Designing a helical minibinder against the KDP operon transcriptional regulator

The binder covers a patch of the target where a helix lies beside the ends of neighbouring strands and the loops that follow them. Most of the patch is greasy, with a phenylalanine standing out on the helix and aliphatic side chains lining the groove between helix and strands. Acidic residues sit around this oily ground, so a binder meets both hydrophobic surface and negative charge. The target is the KDP operon transcriptional regulator from Gammaproteobacteria, a response regulator that helps control potassium uptake genes; the sequence used may be only one domain of it. The binder is a 93-residue helical minibinder.

Target sequence: MTNVLIVEDEQAIRRFLRAALEGDGLRVYEAETLQRGLLEAATRKPDLIILDLGLPDGDGNDFIRDLRQWSAIPIIVLSARSEENG
Starting binder sequence: MSKEKEEKLELLMKAATRLASIKLYLLKKKGKKVTEEDLKDYEKNTDSVFLKYLKIITEGDVELQKEFSKEEIDEIKEKFREVLIKKAEEANQ

The predicted pose of the binder on its target:
């Protein structure tokens, strides 16, 4: 079973992704901040991390840099600017 | 009410785009090229569950859900298809 950690502060998006991914048979962990995300990554050791760069407590690039000091877990980086025609 | 609808539509587009990126990544992790049949399967699955995603984003507000036109839903689905195709082309190169 694939374990996914979602690092996202928007509750509606977390609910959306959890419902869809659990419906596909994935196990989902959540973190609302970058700092919590690092803790959950170390504790849960997910197979995949979904990282939103727009989190309030820091720079997502620092999260990636910190994680890479000890882990090669794949990270999918999601940017709010990818939908900018809206 | 129009402003609330626009906010939920934007959130739906953002969430759907993120889901597409995740699902395509999982397909690529299996070491397979993304085929046209994979794209058709993603399209069918997205169409069949899009109303479910709308319900989640609107938090069960049935009256707000009815305010989304078929044209708006179709536009979101087309953008989702464009994202899928672009990412599949990138993955297959």

All structures and outcomes here are computed, not measured: each sequence change was judged by how a structure prediction model rated the resulting interface. Whether any of these proteins binds in reality is unknown.

In the starting model, the binder's first helix does most of the work. Its Leu11, Lys14, Ala15, Leu19, Ile22 and Tyr25 lie along the target's helix and strands, while its Arg18 and Lys23 pair with acidic target residues. The second helix adds Tyr53, Ile56 and Ile57 around the target's Phe16.

The first design combined Y25R on helix 1 with Y53H on helix 2. Tyr25 had rested against the target's Leu48 and Ile76, and Tyr53 against its Phe16 and Ala20. The pair brought a large predicted loss, so the starting sequence remained the running best. The model could not place either new side chain reliably. A likely reason is that both mutations put more polar side chains where aromatic rings had met a hydrophobic surface, though the two effects cannot be separated.

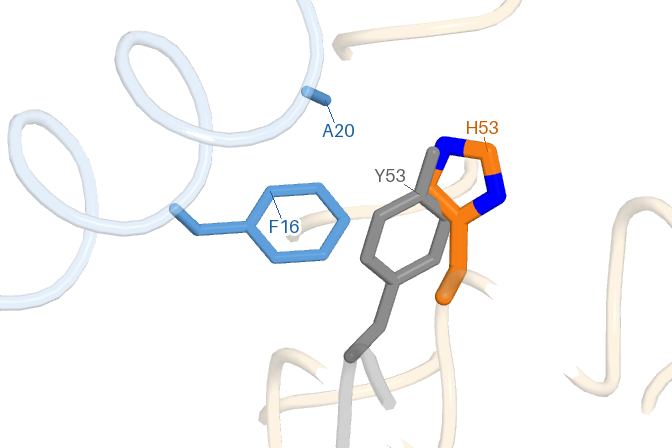
Binder mutation Y53H, with the old side chain in gray, the new one in orange and the target's Phe16 and Ala20 in blue. In every panel, a dashed line is a polar contact in that particular model; the text goes by what most predictions agree on, which may be fewer bonds.

The next design carried a single mutation, R18Y, in the middle of helix 1. Arg18 had formed salt bridges with the target's Glu8 and Asp52 while also lying against Ile13 and Leu78. This version was predicted to bind worse than the running best, and was not kept. No dependable position emerged for Tyr18. The loss may reflect the missing positive charge, since a neutral tyrosine cannot form salt bridges with two acidic residues.

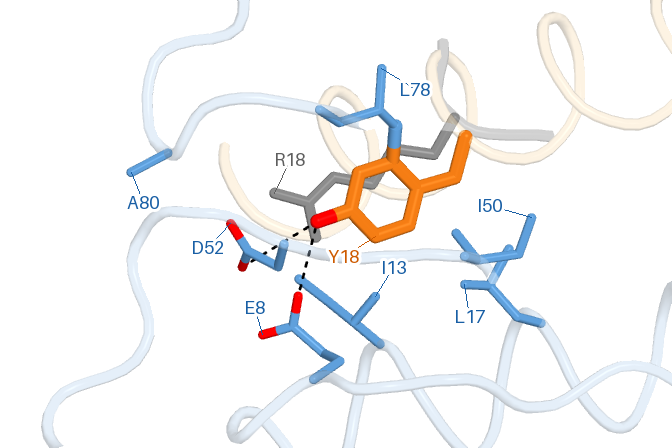
Binder mutation R18Y, shown with the target's Glu8, Ile13, Leu17, Ile50, Asp52, Leu78 and Ala80.

L26T was then tried alone, near the end of helix 1. The binder's Leu26 sat at the margin of the interface, making only slight contact with the target's own Leu26 and with Leu48. Even so, the mutant heavily underperformed the running best in silico, and leucine stayed. Where the threonine would settle was left uncertain by the model. Threonine is smaller and more polar, which probably suits these leucine neighbours less well.

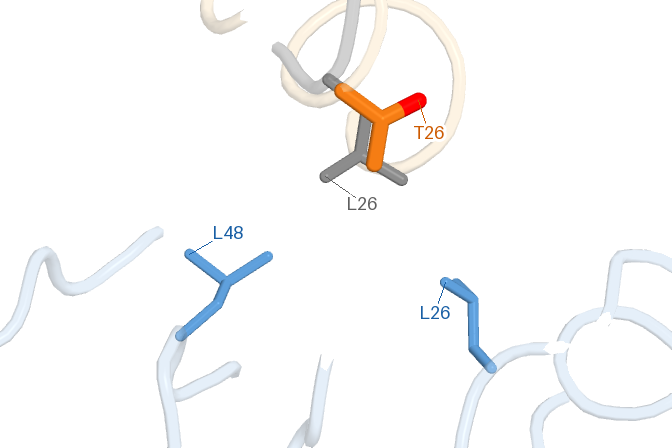
Binder mutation L26T, shown with the target's Leu26 and Leu48.

Another design paired K14L with K23H, both on helix 1. Lys14 had lain against the target's Ile13, and Lys23 had made a salt bridge with Asp24. Together the mutations gave a large predicted loss, leaving the running best unchanged. Neither replacement had a trustworthy modelled position. Giving up two lysines beside an acidic surface is a plausible cause, but the pair does not show which one mattered more.

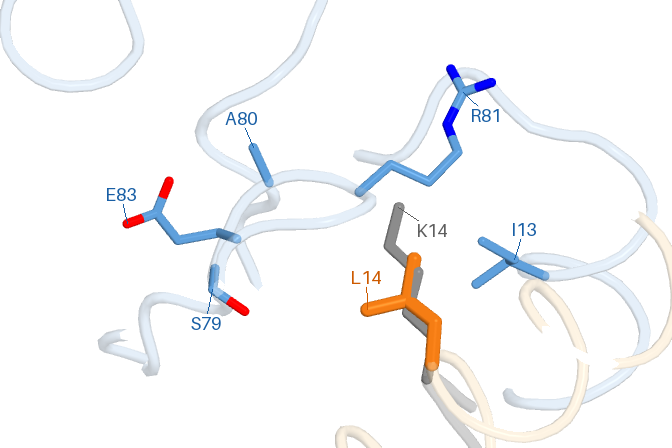
Binder mutation K14L, shown with the target's Ile13, Ser79, Ala80, Arg81 and Glu83.

A16M changed a small residue on helix 1. Ala16 had only grazed the target's Phe16. The mutant outperformed the running best in silico by a clear margin and took its place, so Met16 was carried forward. In the model, the methionine lies against Phe16. Its longer, flexible, hydrophobic side chain probably covers more of that ring than alanine's single methyl group could.

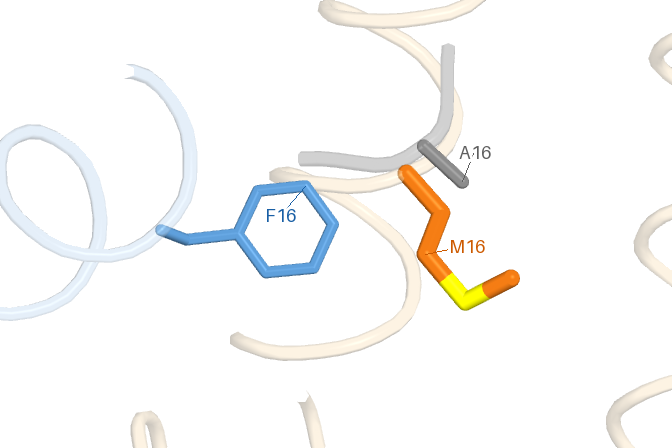
Binder mutation A16M, shown with the target's Phe16.

With Met16 in place, I22L and Y25F were introduced together. Ile22 had been packed against the target's Leu17 and Ile50, and Tyr25 against Leu48 and Ile76. The double mutant was predicted to bind worse, and both original residues were retained. Yet Leu22 now reached Leu21, Leu48, Ile50 and Ile76, while Phe25 kept its two contacts and added Pro74. These contacts do not explain the loss: a longer list of hydrophobic neighbours did not make a better interface.

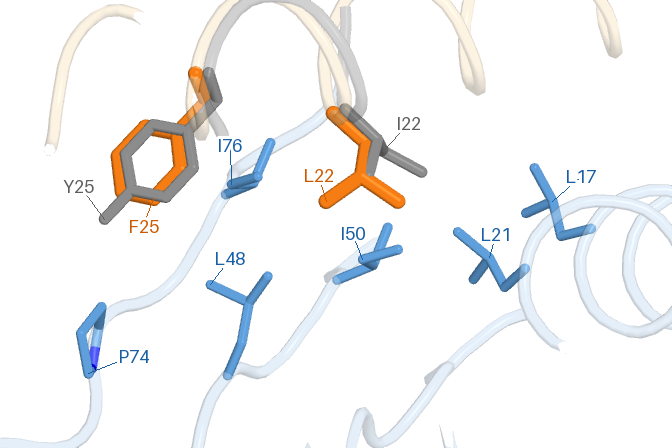
Binder mutations I22L and Y25F, shown with the target's Leu17, Leu21, Leu48, Ile50, Pro74 and Ile76.

The following design joined A15E to R18K on helix 1. Ala15 had nestled against the target's Phe16; Arg18 held salt bridges with Glu8 and Asp52 and touched Leu78. A large predicted loss followed, and the running best stood. The model gave no reliable placement for Glu15 or Lys18. A charged glutamate in place of a small residue facing Phe16 is a likely burden, though the change at position 18 may also have contributed.

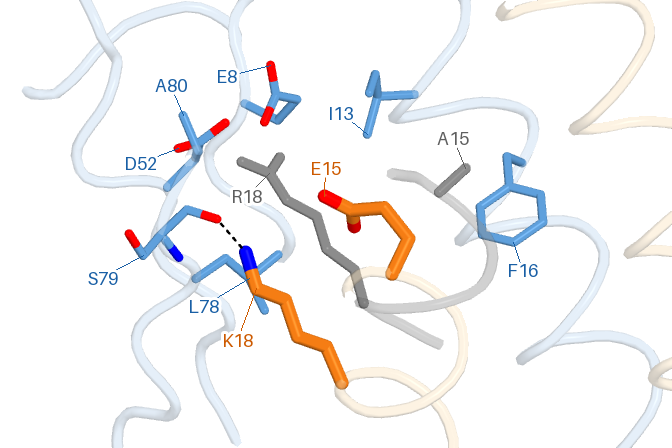
Binder mutations R18K and A15E, shown with the target's Glu8, Ile13, Phe16, Asp52, Leu78, Ser79 and Ala80.

I56Y tested an aromatic ring on helix 2. Ile56 had contacted the target's Arg15 and Phe16. The mutant underperformed the running best in silico, so isoleucine remained. Tyr56 kept Arg15 but lost Phe16. Nearby, Met16 also lost Phe16, Tyr53 lost Ala20 and Ile57 lost Ala12, while Val49 gained Phe16. The bulkier tyrosine probably disturbed the close packing around Phe16.

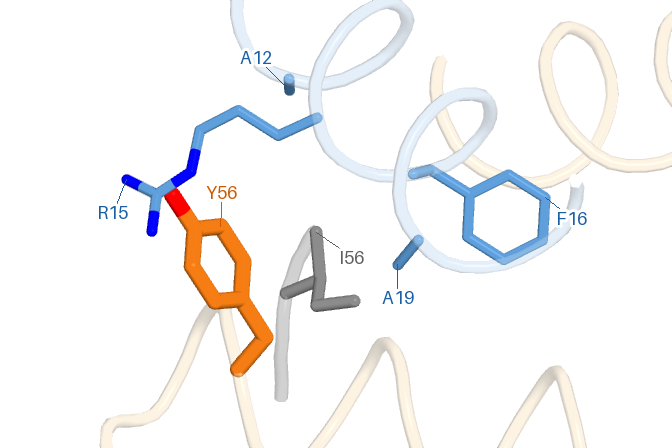
Binder mutation I56Y, shown with the target's Ala12, Arg15, Phe16 and Ala19.

R18Y returned, this time with V49N on helix 2 and with Met16 already present. Arg18 still bridged to the target's Glu8 and Asp52 and touched Leu78; Val49 had no steady target contact. The combination was a clear predicted gain and became the running best, carrying Tyr18 and Asn49 forward. Tyr18 now lay against Ile13, Leu17, Asp52, Leu78 and Ser79, with a hydrogen bond to Asp52; Asn49 still made no steady contact. Tyrosine can offer both a hydrophobic ring and a polar hydroxyl, which plausibly suits this mixed site. Since R18Y alone had done worse in the starting sequence, the gain may depend on Met16, Asn49 or both.

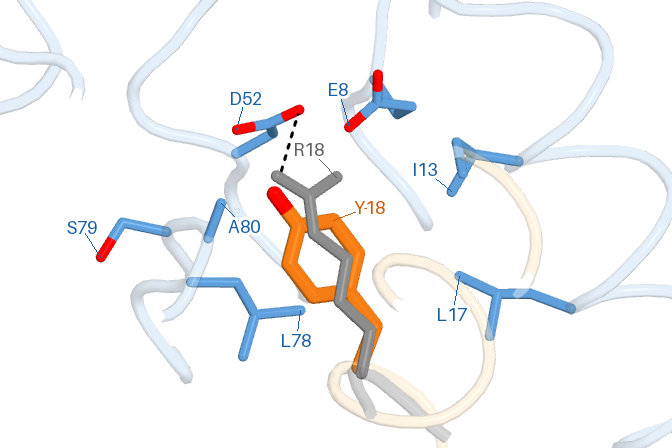
Binder mutation R18Y, shown with the target's Glu8, Ile13, Leu17, Asp52, Leu78, Ser79 and Ala80.

L11W and Y18L were then combined. Leu11 had touched the target's Glu10 and Ile13, while Tyr18 had the broad contacts and the hydrogen bond to Asp52 just described. The double mutant was predicted to bind far worse, so neither mutation was adopted. Trp11 added Ala12 to its contacts, and Leu18 met Leu17, Ile50 and Leu78 but no longer bonded to Asp52. Lys14 gained a salt bridge with Glu8, while Leu19 and Ile22 both lost Leu17. The missing hydrogen bond is a reasonable suspect, though the tryptophan cannot be cleared.

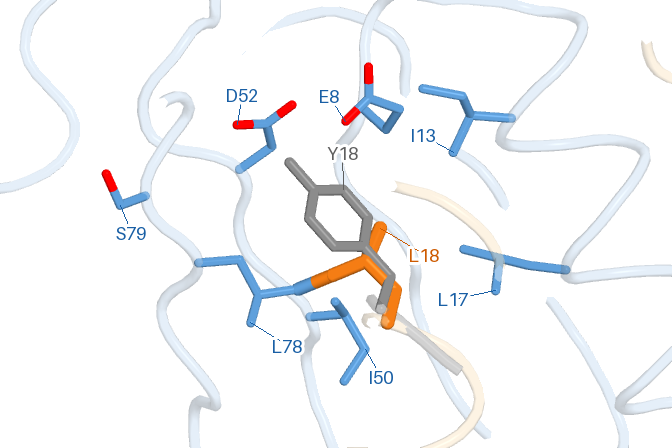
Binder mutation Y18L, shown with the target's Glu8, Ile13, Leu17, Ile50, Asp52, Leu78 and Ser79.

E72D lay on helix 4, away from the interface. Glu72 had no steady contact with the target. The outcome was essentially level with the running best, which was left as it was. Asp72 made no steady contact either. Both side chains are acidic and neither reaches the target, so a negligible effect is unsurprising.

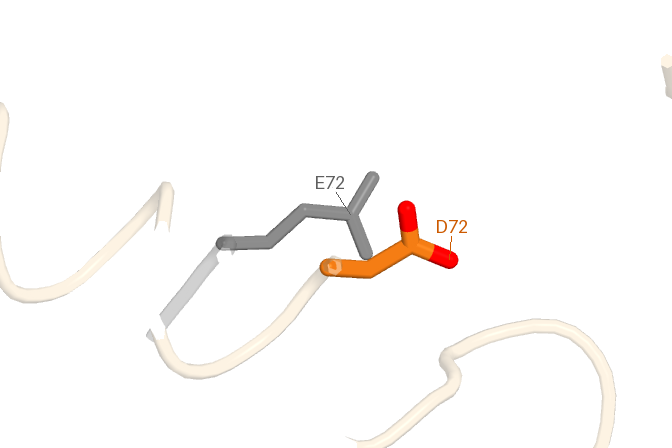
Binder mutation E72D, with no target residue close enough to be drawn.

The next pair was A15I on helix 1 and K52L on helix 2. Ala15 touched the target's Phe16, and Lys52 came only lightly near Ala19. The result was a large predicted loss, and both original residues stayed. The model did not settle either new side chain. Isoleucine may be too bulky where alanine fits closely, but the simultaneous loss of Lys52 leaves the cause open.

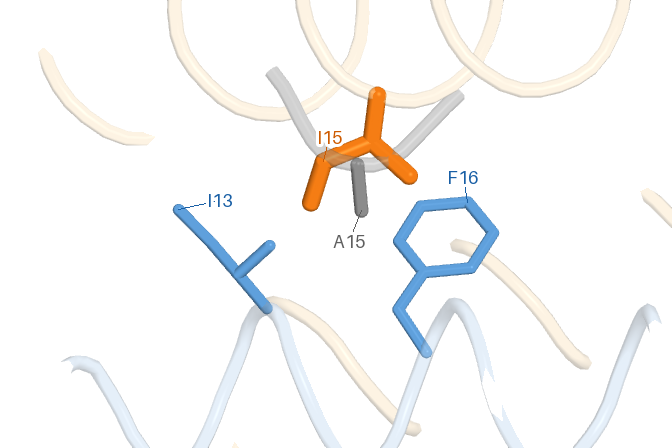
Binder mutation A15I, shown with the target's Ile13 and Phe16.

K23R and L27I were introduced together towards the end of helix 1. Lys23 had a salt bridge with the target's Asp24, while Leu27 had no steady target contact. The pair outperformed the running best in silico by a clear margin, and Arg23 and Ile27 were carried forward. Arg23 preserved the salt bridge, and Ile27 still made no steady contact. Arginine can spread its charge over a larger group, which may help beside an aspartate, but the contact list shows no clear source for the gain, and L27I may share in it.

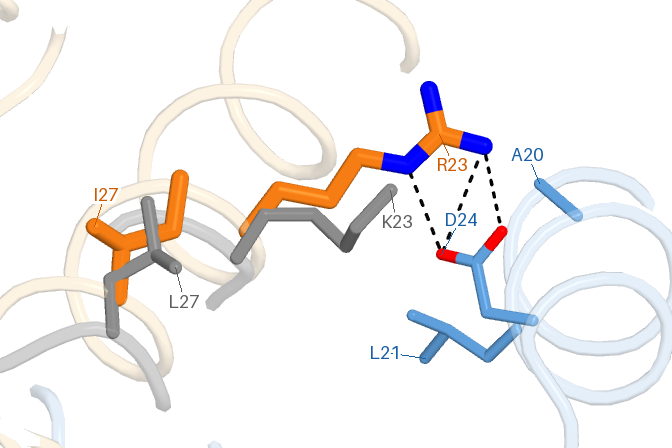
Binder mutations K23R and L27I, shown with the target's Ala20, Leu21 and Asp24.

Another double mutant joined Y53F on helix 2 to Q65L on helix 3. Tyr53 lay against the target's Phe16; Gln65 had no steady contact. A predicted loss kept the running best in place. Phe53 gained Ala12 and Ile13 while holding Phe16, and Leu65 remained without steady contact. Asn49 gained Phe16 and Ile56 gained Ala12, but Ile57 lost both of those target residues. Removing the tyrosine hydroxyl may matter, although no lost target hydrogen bond is seen to account for it.

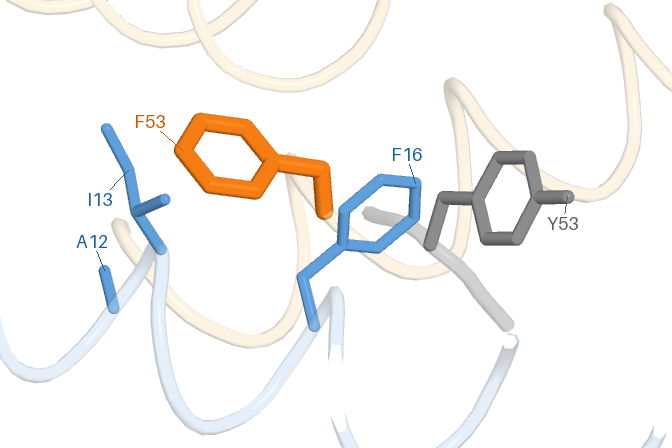
Binder mutation Y53F, shown with the target's Ala12, Ile13 and Phe16.

I22V was next combined with L54F. Ile22 had packed against the target's Leu17, Leu21 and Ile50, while Leu54 had no steady contact. This design was predicted to bind worse, and isoleucine and leucine were retained. Val22 lost Leu17 but touched Leu21, Leu48, Ile50 and Ile76; Phe54 stayed without steady contact. Lys14 gained a salt bridge with Glu8, Ala15 gained Ile13 and Thr17 gained Leu78, but Tyr18 lost Ile13 and its hydrogen bond to Asp52, and Leu19 lost Leu17. The shorter valine may fill the groove less well, though L54F could also contribute.

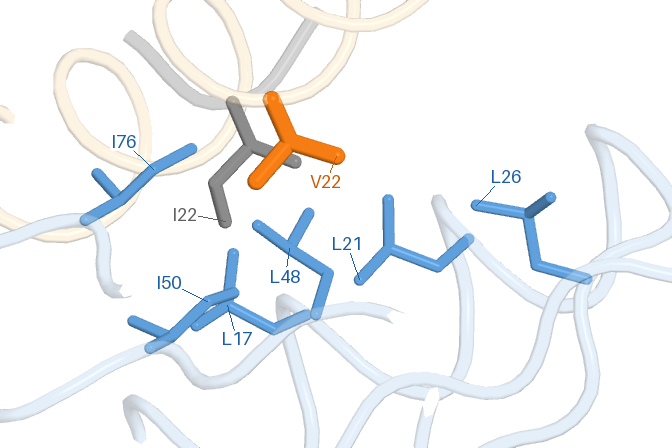
Binder mutation I22V, shown with the target's Leu17, Leu21, Leu26, Leu48, Ile50 and Ile76.

I22V was also paired with L64K on helix 3. Ile22 had the same three target contacts as before, and Leu64 had none that were steady. Here the predicted loss was large, and the running best was unchanged. Val22 met Leu21, Leu48 and Ile50, while Lys64 made no steady contact. Lys14 again gained Glu8, Thr17 gained Leu78 and Tyr18 gained Ile50; Leu11 lost Ile13, Tyr18 lost its bond to Asp52 and Leu19 lost Leu17. The smaller valine is again a plausible weakness, with the share due to L64K unresolved.

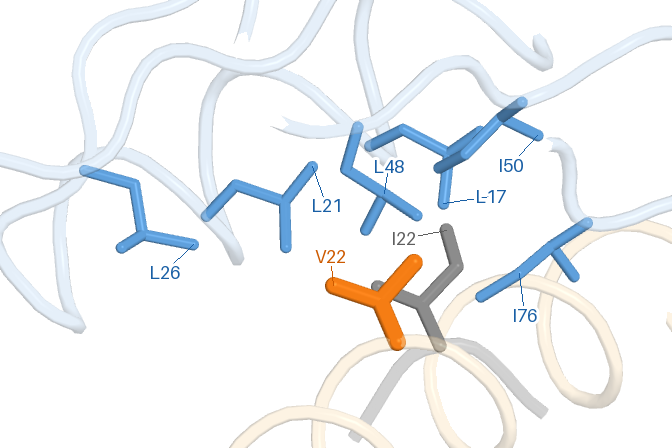
Binder mutation I22V, shown with the target's Leu17, Leu21, Leu26, Leu48, Ile50 and Ile76.

Y53F was then tested by itself. Tyr53 still rested against the target's Phe16. Without any companion mutation, it produced a large predicted loss, and tyrosine was kept. Phe53 again reached Ala12, Ile13 and Phe16. Lys14 gained Glu8, the binder's Leu26 gained the target's Leu26, and Asn49 gained Phe16, but Ile22 lost Leu17 and Ile57 lost Ala12 and Phe16. Because the only chemical change was the loss of a hydroxyl, that group seems to matter here, even though the contacts do not show how.

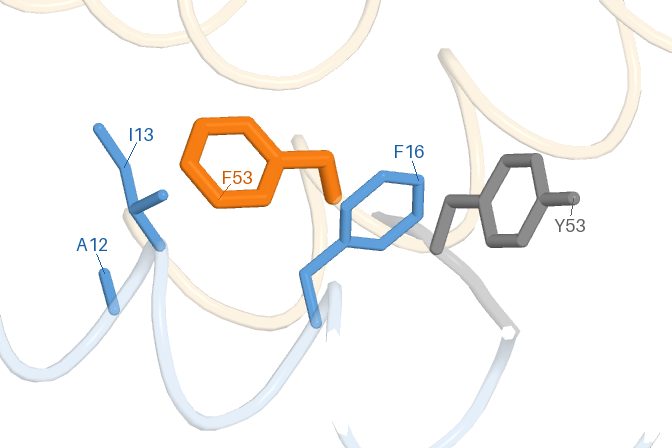
Binder mutation Y53F, shown with the target's Ala12, Ile13 and Phe16.

The overall best was therefore the design carrying A16M, R18Y, V49N, K23R and L27I, which was predicted to bind far better than the starting sequence.

Final binder sequence: MSKEKEEKLELLMKAMTYLASIRLYLIKKKGKKVTEEDLKDYEKNTDSNFLKYLKIITEGDVELQKEFSKEEIDEIKEKFREVLIKKAEEANQ

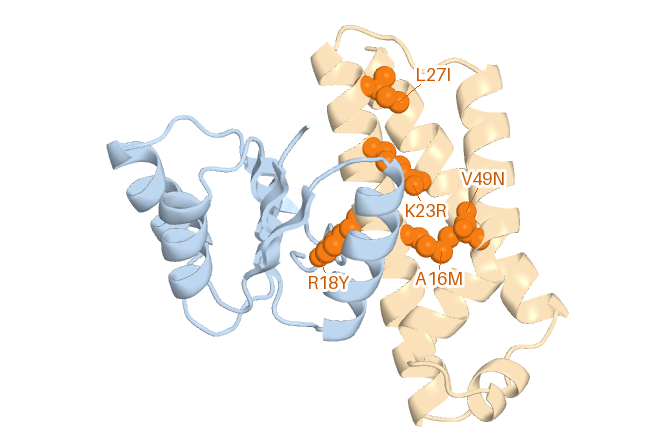
The whole final complex, with the target in pale blue, the binder in pale orange and the side chains that differ from the start as orange spheres.

For this target, the predictions favor a hydrophobic first helix that also answers the acidic residues around it. Around the target's Phe16, they favor a small residue at binder position 15, methionine at 16, tyrosine at 53 and isoleucine at 56. Larger replacements at 15 failed only in pairs, so that lesson is tentative; the support for Met16, Tyr53 over phenylalanine, and Ile56 over tyrosine comes from single mutations. In the groove, isoleucine at 22 did better than leucine or valine, though always with another mutation present, and leucine at 26 clearly did better than threonine. Tyr25 is also best kept on present evidence, though its replacements were never tested alone.

Near Asp52, tyrosine at 18 is favored in the later sequence, but not as a substitution to make in isolation: it lost in the original one. Positive charge at 23 suits Asp24, with arginine preferred only as part of a pair, and keeping Lys14 is prudent; in the final model it pairs with Asp52. Leu11, Leu19 and Ile57 also line the final interface, but 19 and 57 were never varied, and 11 only alongside another change. The predictions advise against placing polar groups in the greasy contacts, crowding Phe16, or assuming that more contacts mean better binding.